Student: What is the target?

Tutor: It is YhbN, a cell envelope biogenesis protein from Campylobacter, possibly just one domain. The site consists mostly of strands, with aromatic and aliphatic side chains among polar ones.

Student: The target sequence is: MDRARKAIGTLLVFCFLPLFAEQVEVNADNFFADESKFMGEFSGKVKITKGKDVLMADKVIIYFDAKKNPTKYVASGNAKFRVFIKNKTYDGSGSELVYEPAPNLYTINGNGFLHEIESDKKVYGEKITVNQNSGTYNVNSGKKEPVKFIFQVEDKK

The starting binder, a nanobody, is: EVQLAESGGGLVEPGGSLRLSCAASGRTSSIVVMGWGRQAPGKQRELVATILTSGRTNYVDSVKGRFTISRDNAKNTVYLQMNSLKPEDTAVYYCNALQFEDLAGAFFSWGQGTQVTVSS

Predicted complex (target, then binder):
Amino acid sequence: MDRARKAIGTLLVFCFLPLFAEQVEVNADNFFADESKFMGEFSGKVKITKGKDVLMADKVIIYFDAKKNPTKYVASGNAKFRVFIKNKTYDGSGSELVYEPAPNLYTINGNGFLHEIESDKKVYGEKITVNQNSGTYNVNSGKKEPVKFIFQVEDKK
Amino acid sequence: EVQLAESGGGLVEPGGSLRLSCAASGRTSSIVVMGWGRQAPGKQRELVATILTSGRTNYVDSVKGRFTISRDNAKNTVYLQMNSLKPEDTAVYYCNALQFEDLAGAFFSWGQGTQVTVSS
Repeated sequence: MDRARKAIGTLLVFCFLPLFAEQVEVNADNFFADESKFMGEFSGKVKITKGKDVLMADKVIIYFDAKKNPTKYVASGNAKFRVFIKNKTYDGSGSELVYEPAPNLYTINGNGFLHEIESDKKVYGEKITVNQNSGTYNVNSGKKEPVKFIFQVEDKK
Repeated sequence: EVQLAESGGGLVEPGGSLRLSCAASGRTSSIVVMGWGRQAPGKQRELVATILTSGRTNYVDSVKGRFTISRDNAKNTVYLQMNSLKPEDTAVYYCNALQFEDLAGAFFSWGQGTQVTVSS
């Protein structure tokens, strides 16, 4: 536990958090919604941002329940993201990203890759599930090859 | 989390025009899409026009070339200019908005509606 690292983190937090709106921005070629199917869809070079969080995909579908609360987000077509969860930075990619707000659960399907930047942990799998509430993740190969973990151990006390 | 108020509906003859307005109030900075839907008697409500905060617009085929959606960001107001109206356009027209406070807090809201009747 080095004093220098804590001091640096404190200074960075002071600079931007209160001055920038945490508004969600969406860029896309098209938006379609069907109330009878409880869904809305952004398509065509979709980019969703909130603060430093970024998601890009070919398409993003939002499903709602009958009370109009979102129940599932499905980003498909070369999904790529950078998100900040529990003070950690994650880069990821896959064929599809699913987010379920109620369990606060993220799932990467299809050639999944997840990189925890600060620890340099890299995870590859056909299905990667991240539970944000517990800060844990599970990885399944889904096929013939075993799950692959690649990470570096740094001196962090 | 936003309130949507429509106006501008009415009775018009075939071939005529109307301009609908929708004023948004409340937490309007979180709105990412606004649009118009319509519900004809005995039918499901359908989106007919949308506008993203980028200004990108989209329409269903049945209204392309006849309807134009636009936005006045200073007034938090969207408009639907409806030209060359047909009896088939008769419906209650609803303003809508999709807003995000975060990914768990996305809300798709509808206004109260304004009646458009196209009849001789």

Tutor: Numbering runs sequentially along each chain, without an antibody scheme. All structures and effects here are model predictions, plausible but untested. We compare each mutant with the reference, the best design so far, and every replacement is in the binder.

Student: What do p.Ser29Gln in CDR1 and p.Leu98Tyr in CDR3 do together?

Tutor: They are predicted to weaken binding. Ser29 hydrogen-bonds to target Gln23, which glutamine only grazes. Tyr98 keeps leucine's contact with target Phe31 but trades Phe42 for Ala33. Either change could be responsible.

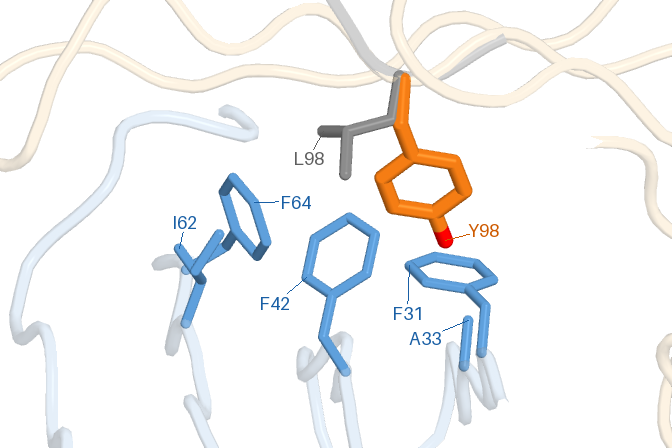
Replacement p.Leu98Tyr near Phe31, Ala33 and Phe42, with the old side chain gray, the new one orange and target residues blue. Here and below, any dashes link polar atoms that lie close in one sampled model; only those that persist from model to model count as bonds in the text.

Student: And p.Arg56His in CDR2?

Tutor: Predicted affinity is about unchanged, so the reference stays. Histidine still touches target Asp29 but loses arginine's salt bridge and backbone hydrogen bond, suggesting that these contribute little.

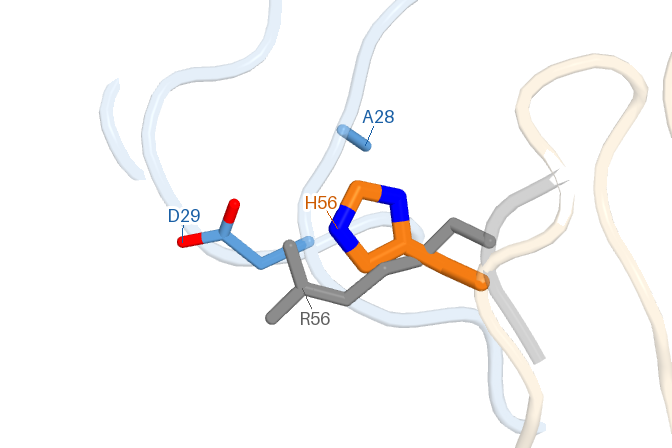
Replacement p.Arg56His beside target Ala28 and Asp29.

Student: What about p.Val33Gly with p.Asn58Gly?

Tutor: The pair is expected to reduce affinity greatly, and the model cannot place the binder reliably. In the reference, CDR1's Val33 rests against target Phe31 and Phe42, and CDR2's Asn58 against Asn30. Glycines remove that packing and may loosen the backbone.

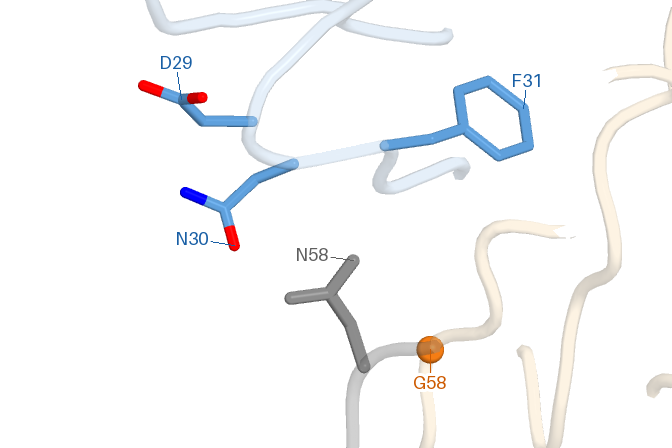
Replacement p.Asn58Gly near target Asp29, Asn30 and Phe31.

Student: How do p.Thr50Asp in CDR2 and p.Phe108Trp in CDR3 fare?

Tutor: They are predicted to strengthen binding, and this mutant becomes the reference. Asp50 touches target Phe31, as threonine does. The larger ring at 108 keeps target Phe64 and exchanges Phe31 for Ala33 and Met39. Nearby, binder Phe100 gains target Val26, and Leu103 gains Val54 and Leu55. This mutant alone cannot apportion the credit.

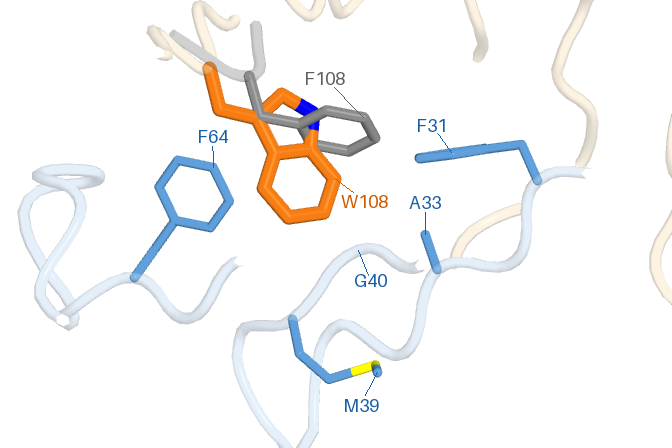
Replacement p.Phe108Trp among target Phe31, Ala33, Met39 and Phe64.

Student: What does p.Val32Lys do in CDR1?

Tutor: It is predicted to weaken binding sharply, leaving no dependable complex. Val32 sits against target Val26 and Phe42, a nonpolar patch that probably accommodates a long, charged side chain poorly.

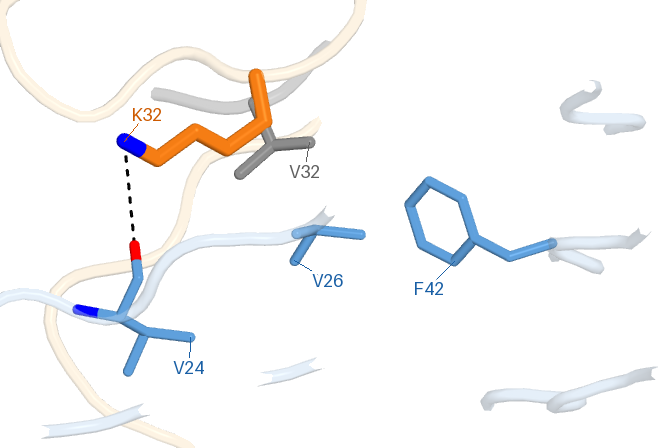
Replacement p.Val32Lys near target Val24, Val26 and Phe42.

Student: And p.Arg56Lys?

Tutor: Affinity is expected to stay similar, and we keep arginine. It hydrogen-bonds to the backbone of target Asp29, whereas lysine hardly reaches that residue. Again the bond looks dispensable.

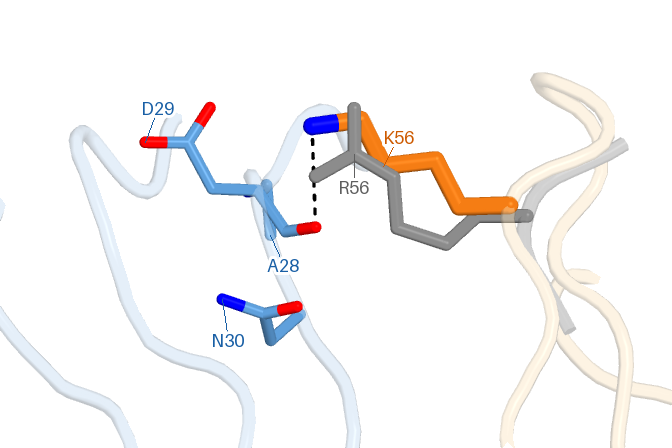
Replacement p.Arg56Lys near target Ala28, Asp29 and Asn30.

Student: What about p.Arg56Trp?

Tutor: This one is expected to reduce affinity. Tryptophan leaves target Asp29 and lies against Asn30. Since histidine and lysine are tolerated without the hydrogen bond, the likelier problem is a bulky ring in polar surroundings.

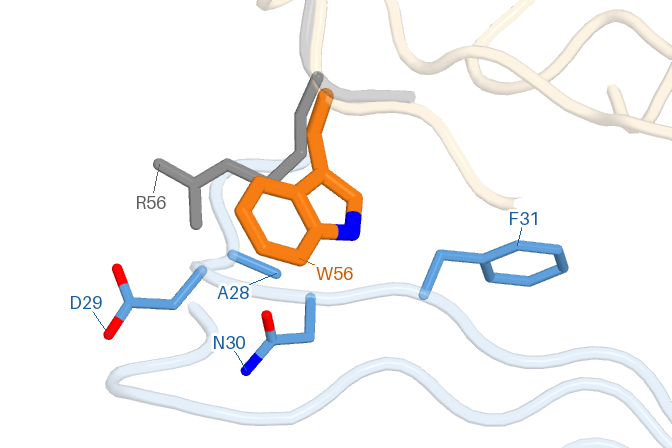
Replacement p.Arg56Trp near target Asp29, Asn30 and Phe31.

Student: What happens with p.Ser30Arg in CDR1 plus p.Leu103Ile in CDR3?

Tutor: Binding is predicted to weaken greatly, with no trustworthy docking arrangement. Ser30 normally hydrogen-bonds to the backbone of target Val24, while Leu103 nestles among Ile48 to Lys50 and Asp53 to Leu55. Arginine's bulk or isoleucine's different branching could spoil those fits.

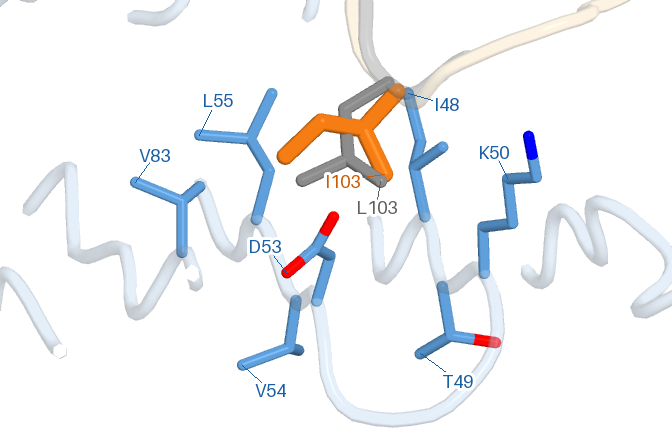
Replacement p.Leu103Ile among target Ile48, Lys50, Val54 and Leu55.

Student: And p.Phe100Tyr with p.Ala106Thr, both in CDR3?

Tutor: A large reduction in affinity is expected, and the binder's placement becomes uncertain. Phe100 contacts target Val24, Val26, Phe42 and Ile62. Ala106 lies against Ile62 and Tyr73, with a backbone hydrogen bond to the latter. Each replacement adds a hydroxyl to a largely nonpolar setting, which may be costly.

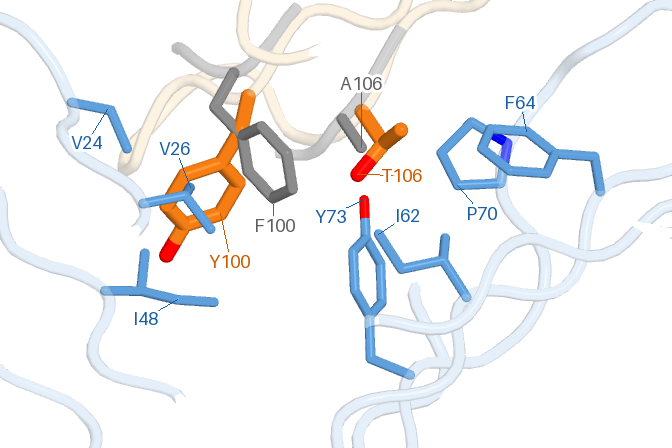
Replacements p.Phe100Tyr and p.Ala106Thr, laid onto the reference pose, near target Val26, Ile62 and Tyr73.

Student: What if p.Trp108Phe restores the original ring?

Tutor: That is predicted to weaken binding. Phenylalanine holds target Phe64 but loses Ala33 and Met39. Asp50 is still present, so this isolates a benefit of tryptophan, probably its wider reach. Trp108 stays.

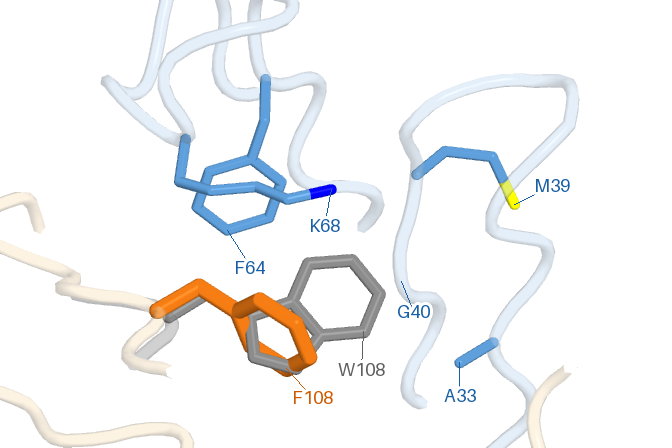
Replacement p.Trp108Phe near target Ala33, Met39 and Phe64.

Student: What does p.Ala104Phe do in CDR3?

Tutor: It is expected to enhance affinity, and it joins the reference. Alanine touches target Tyr73 and Tyr99. Phenylalanine keeps both, along with the backbone hydrogen bond to Tyr73, and adds Leu55, Leu97 and Tyr106. The ring apparently fills hydrophobic space that a methyl group leaves empty.

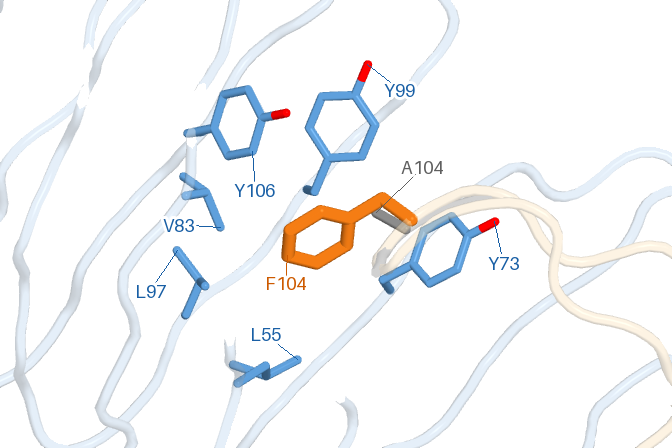
Replacement p.Ala104Phe among target Leu55, Tyr73, Leu97, Tyr99 and Tyr106.

Student: How about p.Ser30Met with p.Phe104Met?

Tutor: Together they are predicted to weaken binding markedly. Met30 loses serine's hydrogen bond to target Val24 and finds no stable partner. Met104 retains target Tyr73, Leu97 and Tyr99 but misses Leu55 and Tyr106. Both losses may matter.

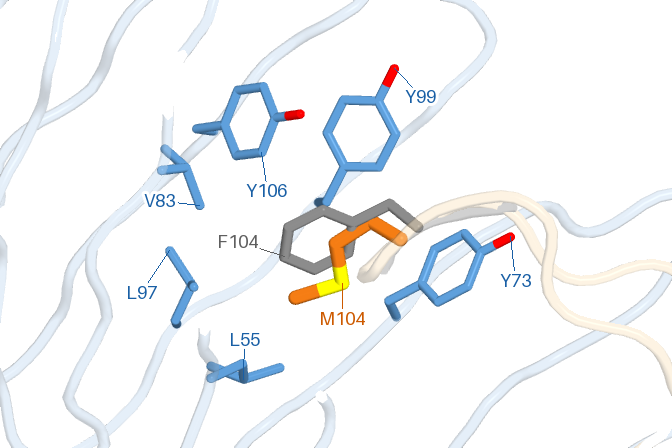
Replacement p.Phe104Met among target Leu55, Tyr73, Tyr99 and Tyr106.

Student: And p.Val32Tyr with p.Leu103Phe?

Tutor: These are expected to reduce affinity severely, and no reliable bound structure emerges. Val32 already meets target Val26 and Phe42, and Leu103 is surrounded by Ile48, Leu55 and their neighbors. Either ring might overcrowd its site.

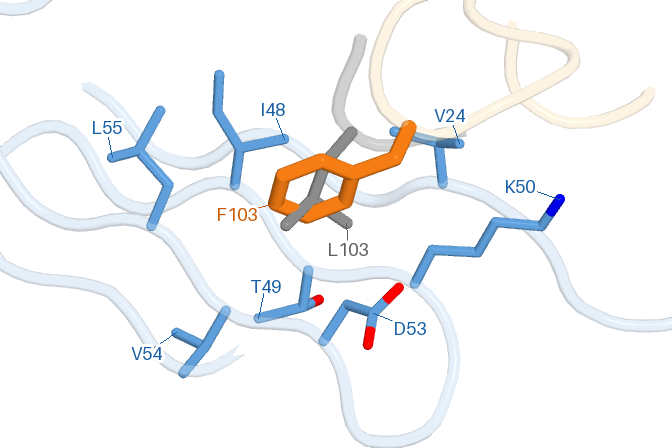
Replacement p.Leu103Phe near target Ile48, Lys50, Val54 and Leu55.

Student: What about p.Phe100Tyr paired with p.Ala106Met?

Tutor: Binding is predicted to weaken drastically, again without a credible pose. Methionine may be too long for alanine's place against target Ile62, Phe64 and Tyr73. Tyr100 is common to both mutants at these positions, which casts suspicion on its hydroxyl, but it never appears alone.

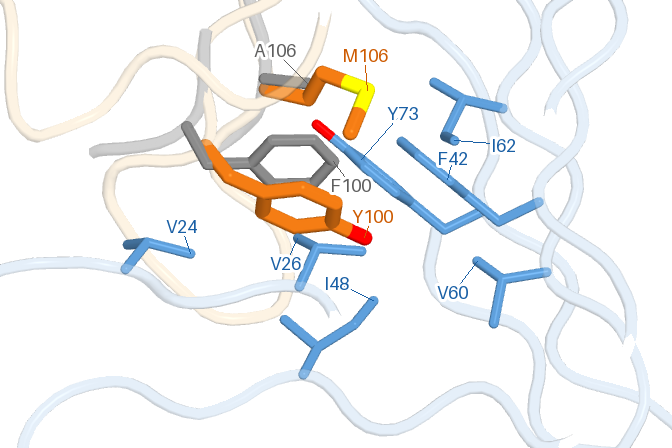
Replacements p.Phe100Tyr and p.Ala106Met near target Val26, Phe42, Ile62 and Tyr73.

Student: What does p.Leu52Phe do in CDR2?

Tutor: It is expected to reduce affinity greatly. The ring adds target Ala28 and Phe42 to leucine's contact with Phe31, but binder Ser30 loses Val24, and Val32 loses Phe42. The extra bulk seems to displace CDR1.

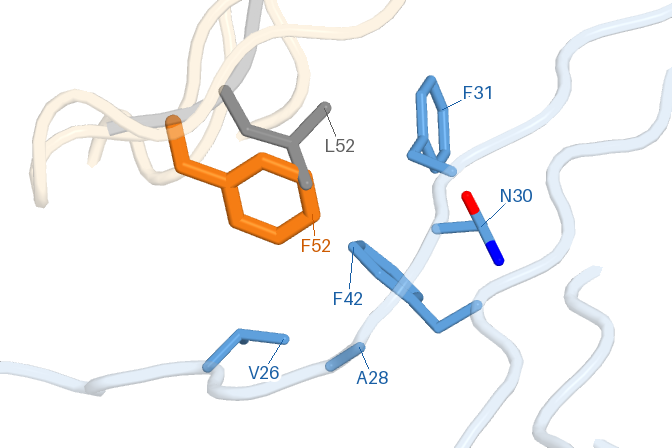
Replacement p.Leu52Phe near target Ala28, Phe31 and Phe42.

Student: Which design is best overall?

Tutor: The one carrying p.Thr50Asp, p.Ala104Phe and p.Phe108Trp, which is predicted to bind far more strongly than the starting nanobody. Its sequence is: EVQLAESGGGLVEPGGSLRLSCAASGRTSSIVVMGWGRQAPGKQRELVADILTSGRTNYVDSVKGRFTISRDNAKNTVYLQMNSLKPEDTAVYYCNALQFEDLFGAFWSWGQGTQVTVSS

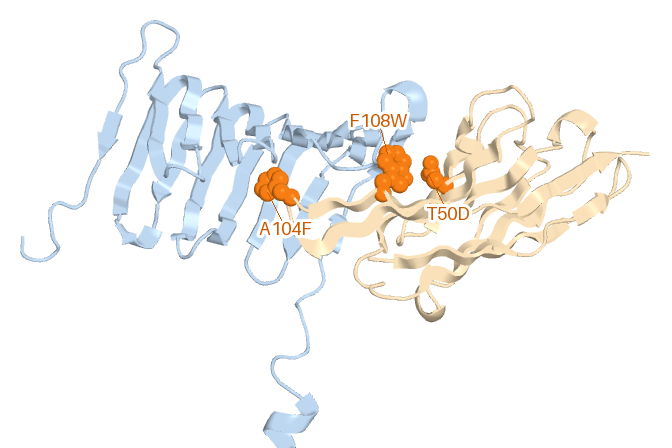
The final complex, with the target pale blue, the binder pale orange and side chains that differ from the start as orange spheres.

Student: So what does this target want from a binder?

Tutor: The predictions favor a hydrophobic CDR3 matched to the available space. Binder Phe104 fills the patch around target Leu55, Tyr73 and Tyr99, while Trp108 spans Ala33, Met39 and Phe64. Backbone hydrogen bonds from residues 104 to 106 hold target Tyr73.

They also favor keeping compact, nonpolar Val32 and Leu52. Ser30, Val33, Phe100, Leu103 and Ala106 look worth preserving, though their replacements come only in pairs, and Asp50's own contribution is unknown. Position 56 accepts arginine, lysine or histidine. Avoid tryptophan there, lysine at 32, and extra bulk where the binder already fits closely.